User: The target is MadC, the malonyl-S-ACP:biotin-protein carboxyltransferase of Malonomonas rubra: AKWTELQDKSFLEATARERAVGIVDEGTFTEFCGPFDKIYSPHLPLMGEAIEYDDGLVAGVGKIGKKPIFVISQEGRFIGGSIGEVSGAKMVKTIQLASDLYEEMVSEKPDLPEEMRPAVVISFETGGVRLHEANAGLLAHAEVMDQIQNCRGRVPIISLIGSRVGCFGGMGFVAAATDVIIMSQFGRLGLTGPEVIEQEMGKDEFDASDRALVYRTTGGKHKYIIGDCNYLAADSIRSFRETTTAVLQKPMEEIETFRRIGSMEKIKEQIELVKLSVSLKPKDSMDVWAHAGNENPESLINMTLDEFLAQAKRLKA

The starting binder is a nanobody: EVQLVESGGGVVQPGRSLRLSCAASGFTFSSYWMHWVRQAPGKGLEWIGNIYHSGRTFYNPSLKSLVTISRDDSTNTLYLQMNSLRAEDTAIYYCAKGTPLYEALTKGRSFDYWGKGTLVTVSS

Predicted structure:
């Protein structure tokens, strides 16, 4: 489909490749697993054998304005978006290349204009680790986390969550570690499981066997209200692209404040919200919204996106 | 004008070690990855490995245990340490400057400048 037609396509219904191509400027996307991997042999000798197929993950580079944008886009139609050896390697390498480019650019020009700073955009669509490649998938999660840390303060990483499968398993923790999370109302984000939270906080602070913790909404509106994501976008490639563009126009120092601080403080916030949810015994996000000060929680279901964002900003203040 | 001048080649006995140097000038050395490539008599070019300004290295898997690449940005010098040399390592060794990364990723040209090479002969 033409790039302009992709802009109006539902982000939920789009393929991983349509999302990747549509997020960056028209005609600028170069896919790494395509014909260019053989021409790019000095940059890929460690990864050359891993890039024969996309393995359910589209990776490449394009531009928004002057800014190089490294894109990682998962395809849930391929084995549920599960992470295997090839897709894991592609994700890790793509993030590494973004930081490599940043280092090259600032070495040439120490006062690199913010409009030229490389960025990474990850469109998540995954249920987690691929069963038959579990060890490689788990290693890939650790390596992705290492690359995200390497990018902090240097290369902004934007998470997009609005695809049909959502973002679950260990990739929920990966998304939480990125700088900015943009969701649509149809996006679903499952953060790390209760056992991981228990290890970070200790059992006295968070008991992973407590079944009240299994009742969590993963939807974008709820995640926005409780602060698990930073922006809501409409369900179109255009809306995700425009929101991503607006975020990336901010200086890196400002973008970094959206990550807040560390996973530990975010985990503590989640634990307090879970404790509140249990004490109120809410059935869904409407009870939590009412407790957070929204006088008419039923009206949030029927609001337009713009109306919801205005109301939600009052709740988060 | 970009210049890359290799040195340290010569005749060496099997089993010994050798360190090659590449003096770079005419560009901001610290900004680019640098490569070593070799060509044995009658053979094609063989990529040995590279090094980024951060010190991170990547090697041809067939040579990874035999070589070490390093750089000194204060003297604009690239190094190749070779160990346990064999007759098969006889070659002309070249230093090469990497193409700017974005261009390399989108246009596929890996190197933009080469040295004249230095001959290493491993005599049995």
């Amino acid at each position: 489909a033409k790039w302009t037609e992709l802009q109006d396509k539902s982000f939920l219904e789009a393929t991983a490749r349509e999302r990747a191509v549509g997020i960056v400027d028209e005609g600028t996307f170069t896919e790494f697993c395509g014909p260019f991997d053989k021409i790019y042999s000095p940059h890929l000798p460690l990864m050359g054998e891993a890039i024969e197929y996309d393995d359910g993950l589209v990776a490449g580079v394009g531009k928004i304005g002057k800014k190089p944008i490294f894109v990682i886009s998962q395809e849930g139609r391929f084995i549920g978006g599960s992470i295997g050896e090839v897709s894991g390697a592609k994700m890790v390498k793509t993030i590494q290349l973004a930081s490599d480019l940043y280092e090259e650019m600032v070495s040439e020009k120490p006062d690199l204009p913010e409009e030229m700073r490389p960025a990474v955009v990850i469109s998540f669509e995954t249920g987690g680790v691929r069963l038959h490649e579990a060890n490689a998938g788990l290693l890939a999660h650790a390596e992705v986390m290492d690359q995200i840390q390497n990018c902090r303060g240097r290369v902004p990483i934007i998470s997009l969550i609005g695809s049909r499968v959502g973002c679950f398993g260990g990739m929920g923790f990966v998304a939480a570690a990125t700088d900015v999370i943009i969701m649509s109302q149809f996006g679903r984000l499952g953060l790390t499981g209760p056992e991981v939270i228990e290890q970070e906080m200790g059992k006295d602070e968070f008991d992973a066997s407590d079944r009240a913790l299994v009742y969590r909404t993963t939807g974008g509106k709820h995640k926005y209200i409780i602060g698990d994501c930073n922006y809501l976008a409409a369900d179109s490639i255009r809306s995700f692209r425009e929101t991503t563009t607006a975020v990336l126009q901010k200086p890196m120092e400002e973008i970094e404040t959206f990550r807040r601080i560390g996973s530990m403080e975010k985990i503590k916030e989640q634990i307090e919200l879970v404790k509140l949810s249990v004490s109120l015994k809410p059935k869904d996000s409407m009870d939590v919204w009412a407790h957070a000060g929204n006088e008419n929680p039923e009206s949030l279901i029927n609001m337009t996106l713009d109306e919801f964002l205005a109301q939600a900003k009052r709740l988060k203040a | 004008e970009v210049q890359l001048v290799e040195s340290g080649g010569g005749v060496v006995q099997p089993g010994r070690s050798l360190r090659l140097s590449c003096a770079a000038s005419g560009f901001t050395f610290s900004s680019y990855w640098m490569h070593w490539v070799r060509q044995a008599p009658g053979k094609g070019l063989e990529w040995i490995g590279n090094i980024y300004h951060s010190g991170r290295t990547f090697y041809n898997p067939s040579l990874k245990s035999l070589v070490t690449i390093s750089r000194d940005d204060s003297t604009n010098t690239l190094y190749l340490q070779m160990n346990s040399l064999r007759a098969e390592d006889t070659a002309i060794y070249y230093c090469a400057k990497g193409t700017p990364l974005y261009e390399a990723l989108t246009k596929g040209r890996s190197f933009d400048y080469w040295g004249k090479g230095t001959l290493v002969t491993v005599s049995s």

Where does it sit?

Advisor: All structures and binding effects here are computed, and none of these binders has been made or tested. Numbering is sequential along each chain, with no antibody scheme.

The nanobody's CDR1 and CDR2 loops meet an acidic target helix bearing D100, E103, E104 and E108. In CDR3, binder L101, Y102 and L105 cover a largely hydrophobic patch that includes target F32, V61, F70, L97 and L101. Framework W47 rests on target loop residues P42 and P45.

User: What does W33→Y/N50→Y/R109→L do to the binder?

Advisor: W33 in CDR1 lies against target Y40, while N50 in CDR2 and R109 in CDR3 have no stable contact. Predicted binding is weaker for this mutant. Y50 reaches target L46, L109 meets target P45 and L46, and Y33 grazes target E104. The binder shifts, and CDR1 loses contacts with target S107 and E104, which may outweigh the new packing.

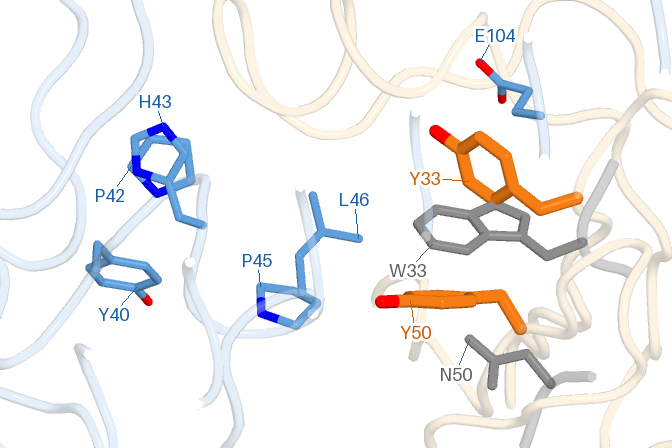
Binder W33→Y/N50→Y with target Y40, P45, L46 and E104, showing old side chains in gray, new ones in orange and target residues in blue. These views use one predicted model apiece and draw its polar contacts as dashes; the description keeps to bonds found in a majority of the models.

User: What about W33→Y/H35→G/N50→Y?

Advisor: Of these starting residues, only W33 touches the target, at Y40. Predicted binding is far weaker than for the start, and no reliable pose emerges. Glycine at 35 may remove support for the binder's loops, but there are no contacts to confirm that.

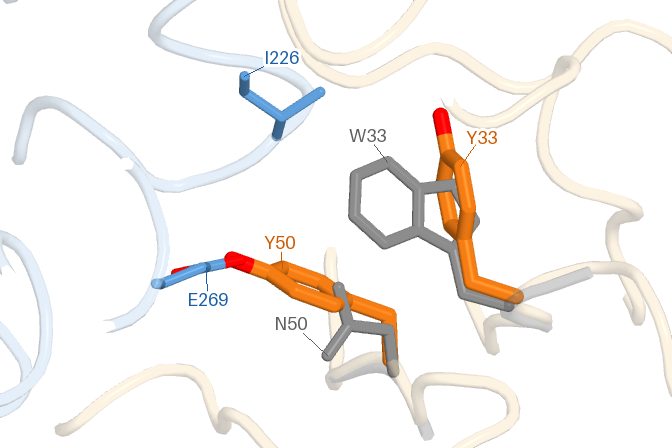
Binder W33→Y/N50→Y, with the old binder laid onto the new pose, and target I226 and E269.

User: And W33→Y/N50→Y/K107→E?

Advisor: Again W33 gives up its place against target Y40, while N50 and CDR3's K107 have no lasting partner. This time predicted binding is stronger, making this the best design so far. Y33 hydrogen-bonds to target D100, and binder Y52 gains a hydrogen bond to target E103. Neither Y50 nor E107 makes steady contact. A tyrosine hydroxyl plausibly suits the acidic helix, though the same tyrosines appear in both earlier mutants, so their context matters. All three substitutions carry forward.

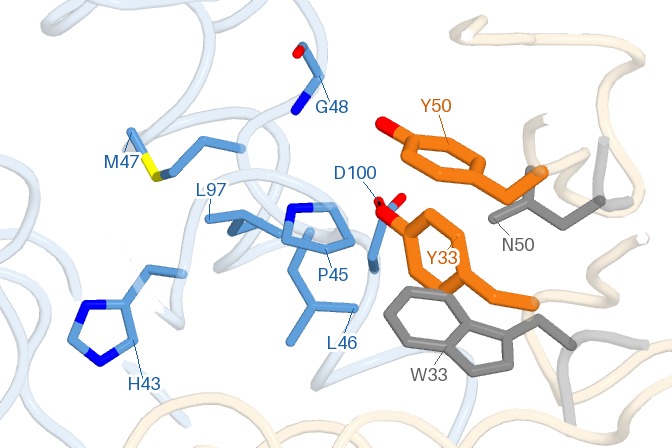
Binder W33→Y/N50→Y with target H43, L46, L97 and D100.

User: From there, what does K97→R/E107→K do?

Advisor: Neither CDR3 residue holds on to the target. Predicted binding becomes much weaker. The replacements make no steady contact either, but the binder moves: its T28 and Y32 lose hydrogen bonds to target E108, and Y32 leaves target E104. The bulkier arginine may disturb the loops indirectly.

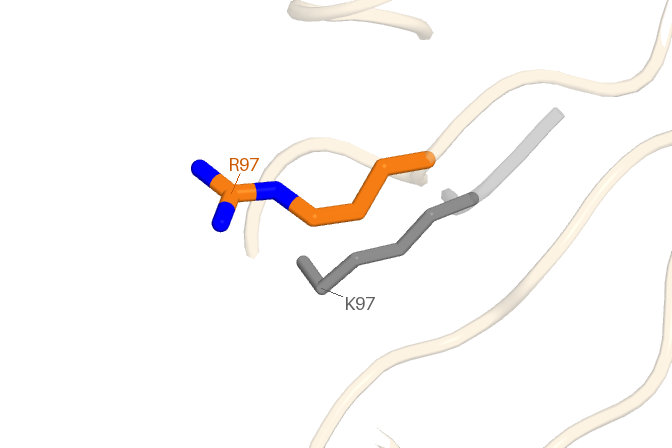
Binder K97→R, with no target residue near enough to draw.

User: How does E103→A/E107→K fare?

Advisor: Both of these binder glutamates lack a regular target partner. The mutant has weaker predicted binding. A103 and K107 also stay unengaged, while the pose changes and the hydrogen bond from binder Y33 to target D100 is among the CDR1 contacts lost. An indirect effect on CDR3's shape is possible.

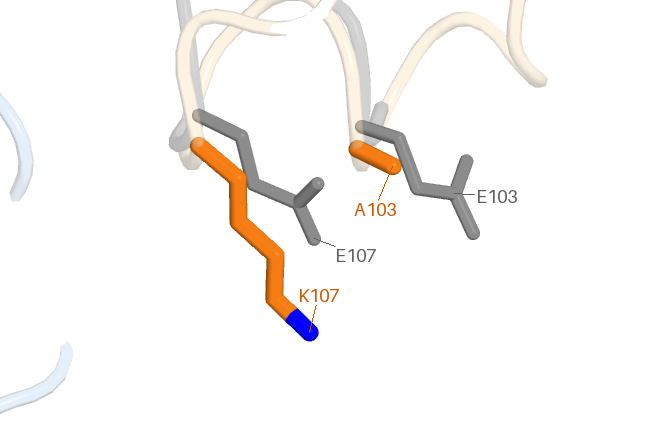
Binder E103→A/E107→K, with no target residue within drawing range.

User: What happens with S30→T/E107→K?

Advisor: S30 in CDR1, like E107, has no persistent contact. Predicted binding is essentially unchanged, so neither substitution is kept. T30 just brushes target S107, and binder T28 loses its bond to target E108 as the pose shifts. This suggests that E107→K costs little, unless T30 compensates for it.

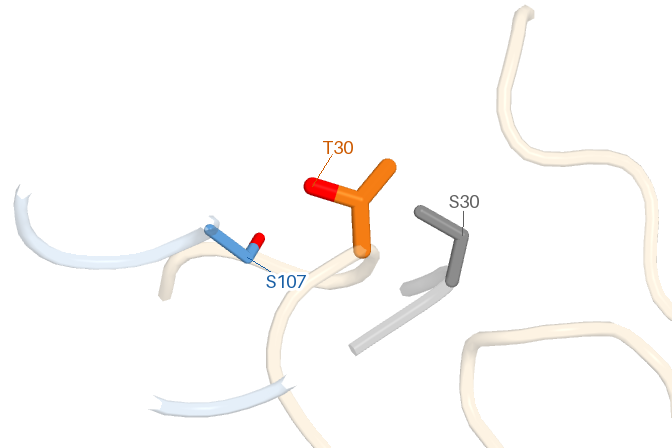
Binder S30→T with target S107.

User: And L105→I/E107→K?

Advisor: L105 nestles against target F32 and F70, whereas E107 is free. Here predicted binding is far weaker. I105 still touches both rings and adds target H43 and V61, but binder L101 leaves target L97, and hydrogen bonds to target E103 and E108 disappear. Isoleucine branches closer to the backbone than leucine, so it may fit this patch at its neighbours' expense.

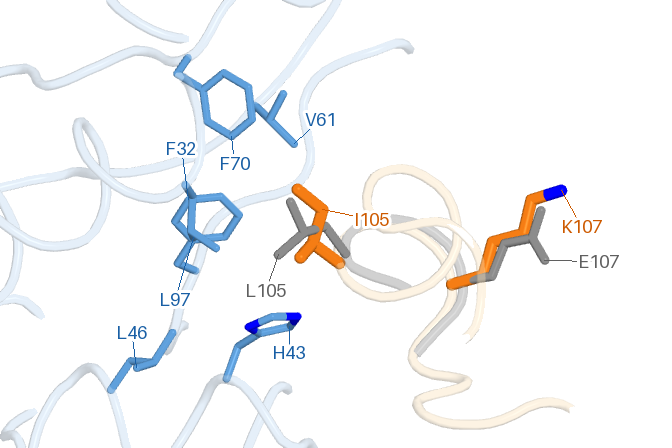
Binder L105→I/E107→K with target F32, H43, V61, F70 and L97.

User: What does Y33→W/E107→K give?

Advisor: Y33 donates a hydrogen bond to target D100, and E107 has no partner. Restoring the starting residues makes predicted binding weaker. W33 settles against target L46, and the shifted binder loses hydrogen bonds to target E108 and the D100 backbone. Since E107→K is tolerated alongside S30→T, losing the tyrosine is the likelier cause.

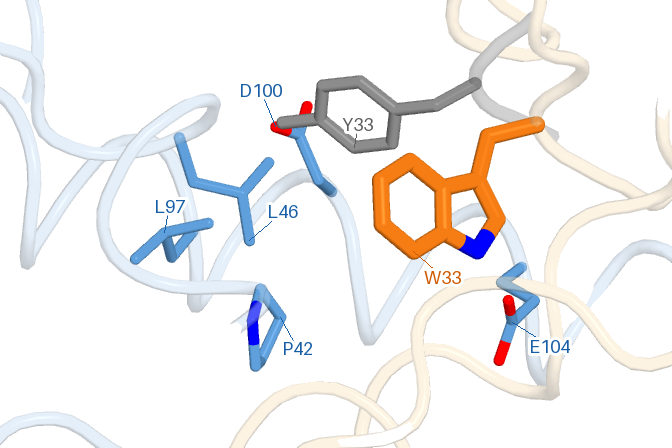
Binder Y33→W with target P42, L46 and D100.

User: What about T28→R/S110→A?

Advisor: In the best design so far, T28 in CDR1 hydrogen-bonds to target E108, and S110 in CDR3 has no stable contact. Predicted binding comes out stronger, and both substitutions are kept. In an adjusted pose, R28 forms a salt bridge with target E108 and A110 lies against target Y40. A long, positive side chain should suit the acidic helix, and a methyl group the aromatic ring, but their shares cannot be separated.

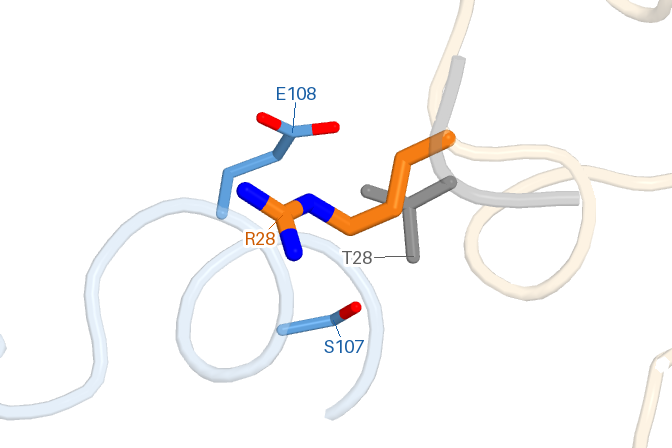
Binder T28→R with target S107 and E108.

User: What does G98→H do by itself?

Advisor: G98 in CDR3 has no side chain and no steady contact. With histidine there, predicted binding is weaker. H98 and binder H35 both reach target L44, but the pose moves, and R28 trades its salt bridge with target E108 for contacts with target S107. The added bulk seems to displace the binder from a more favorable position.

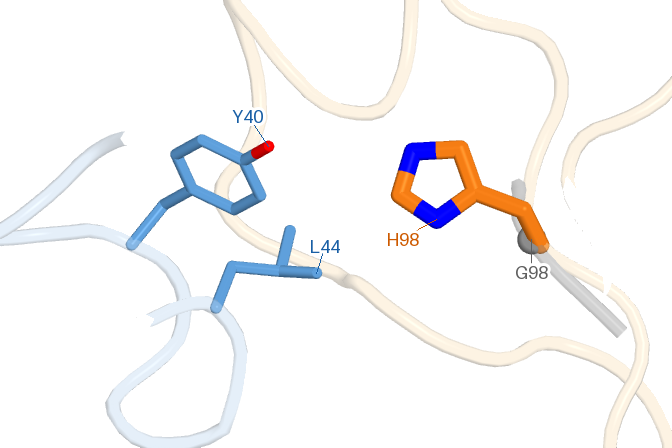
Binder G98→H with target Y40 and L44.

User: How about R28→I/E107→K/A110→S?

Advisor: R28 pairs with target E108, A110 touches target Y40, and E107 remains unengaged. The result is weaker predicted binding. I28 still lies against target E108 but cannot form a salt bridge, and S110 only skims target P42. The binder shifts, gaining some packing elsewhere while Y33 loses its packing against target D100. The missing charge pair probably contributes, though it is not isolated.

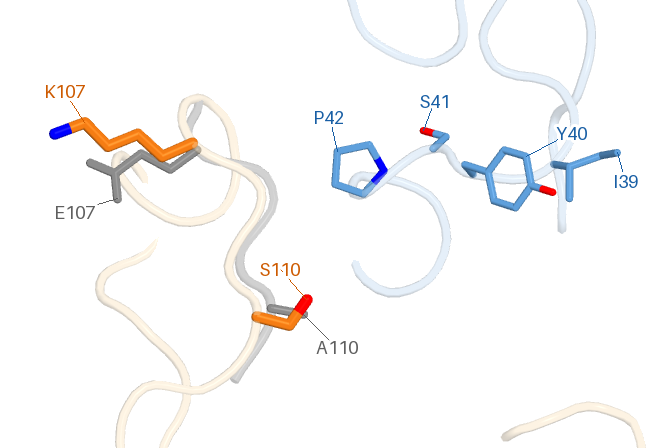
Binder A110→S/E107→K with target I39, Y40, S41 and P42.

User: And F58→E?

Advisor: F58 in CDR2 makes no consistent contact. Predicted binding is slightly stronger, and this mutant becomes the best design so far. E58 only just reaches target K93, and binder Y32 gains packing against target E108 as the pose adjusts. Loose attraction to the lysine could explain the small gain, but no salt bridge is seen.

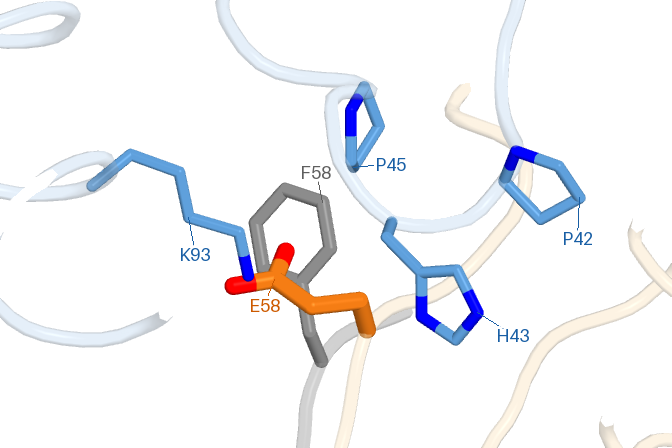
Binder F58→E with target P42, H43, P45 and K93.

User: What follows from Y50→N/E107→K?

Advisor: Y50 now lightly touches target P42, H43 and K93, while E107 has no steady contact. Predicted binding turns weaker. Neither replacement engages the target, so the contacts explain little. The tyrosine ring may fill space or brace neighbouring binder residues.

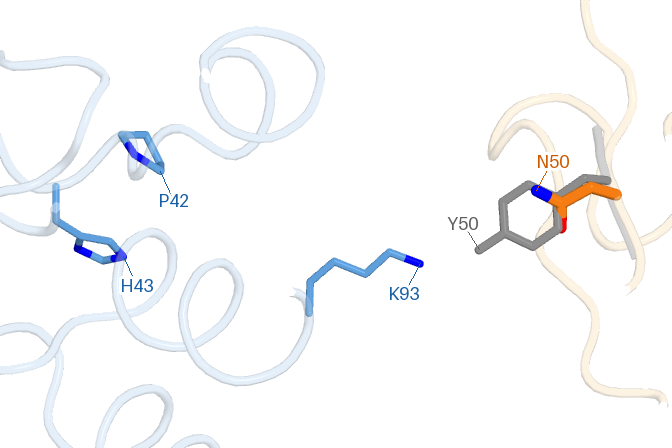
Binder Y50→N with target P42, H43 and K93.

User: What about H35→N/L101→Y?

Advisor: H35 now rests on target P42. Binder L101 sits among target H43, L97, D100 and L101, with its backbone hydrogen-bonded to target E104. Predicted binding is much weaker, and the mutant cannot be placed with confidence. Tyrosine may be too large for the leucine's niche. However, both mutants that replace H35 lack a reliable pose, so either substitution could be responsible.

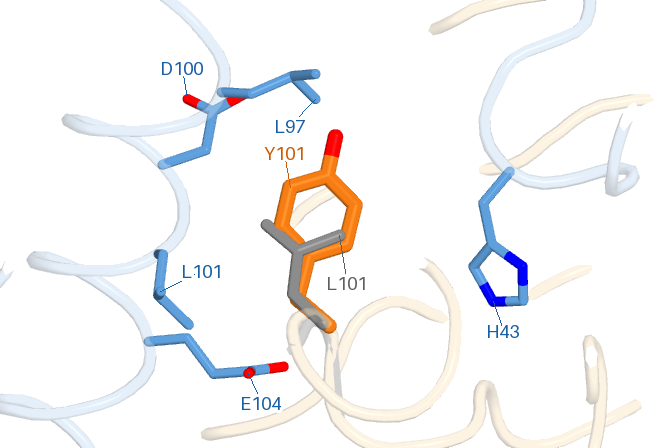
Binder L101→Y with target H43, L97, D100, L101 and E104.

User: Which design is best overall?

Advisor: It carries T28→R/W33→Y/N50→Y/F58→E/K107→E/S110→A. Its predicted binding is far stronger than the start's, and its interface is modelled with confidence.

Its sequence is: EVQLVESGGGVVQPGRSLRLSCAASGFRFSSYYMHWVRQAPGKGLEWIGYIYHSGRTEYNPSLKSLVTISRDDSTNTLYLQMNSLRAEDTAIYYCAKGTPLYEALTEGRAFDYWGKGTLVTVSS

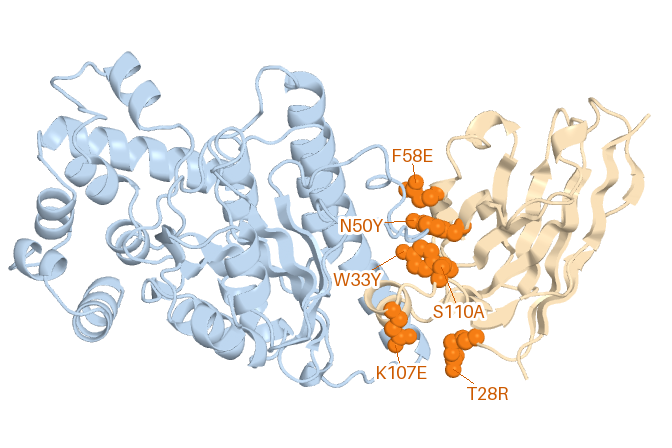
The whole final complex, with the target pale blue, the binder pale orange and side chains that differ from the start as orange spheres.

User: What does this target want from a binder?

Advisor: Along the acidic helix, the predictions favor positive charges and hydrogen-bond donors. Binder R28 and Y32 engage target E108, binder Y33 and R56 engage target D100, and binder Y52 and H53 engage target E103.

Next to the helix, they favor closely fitting hydrophobic side chains: leucines at binder positions 101 and 105, with Y102 alongside. Binder H35, W47 and A110 cover target P42. Tyrosine at binder 50 appears useful, and glutamate at 58 helps slightly. Several of these residues, including Y32, W47, Y52, H53, R56 and Y102, are never varied, so their case rests on modelled contacts alone.

The predictions disfavor histidine at binder 98. Less directly, because the substitutions come in combinations, they argue against isoleucine at 28 or 105, tryptophan at 33, tyrosine at 101, and replacing H35 or the binder's noncontacting K97 and E103. They favor preserving the polar contacts with the helix over adding packing at their expense.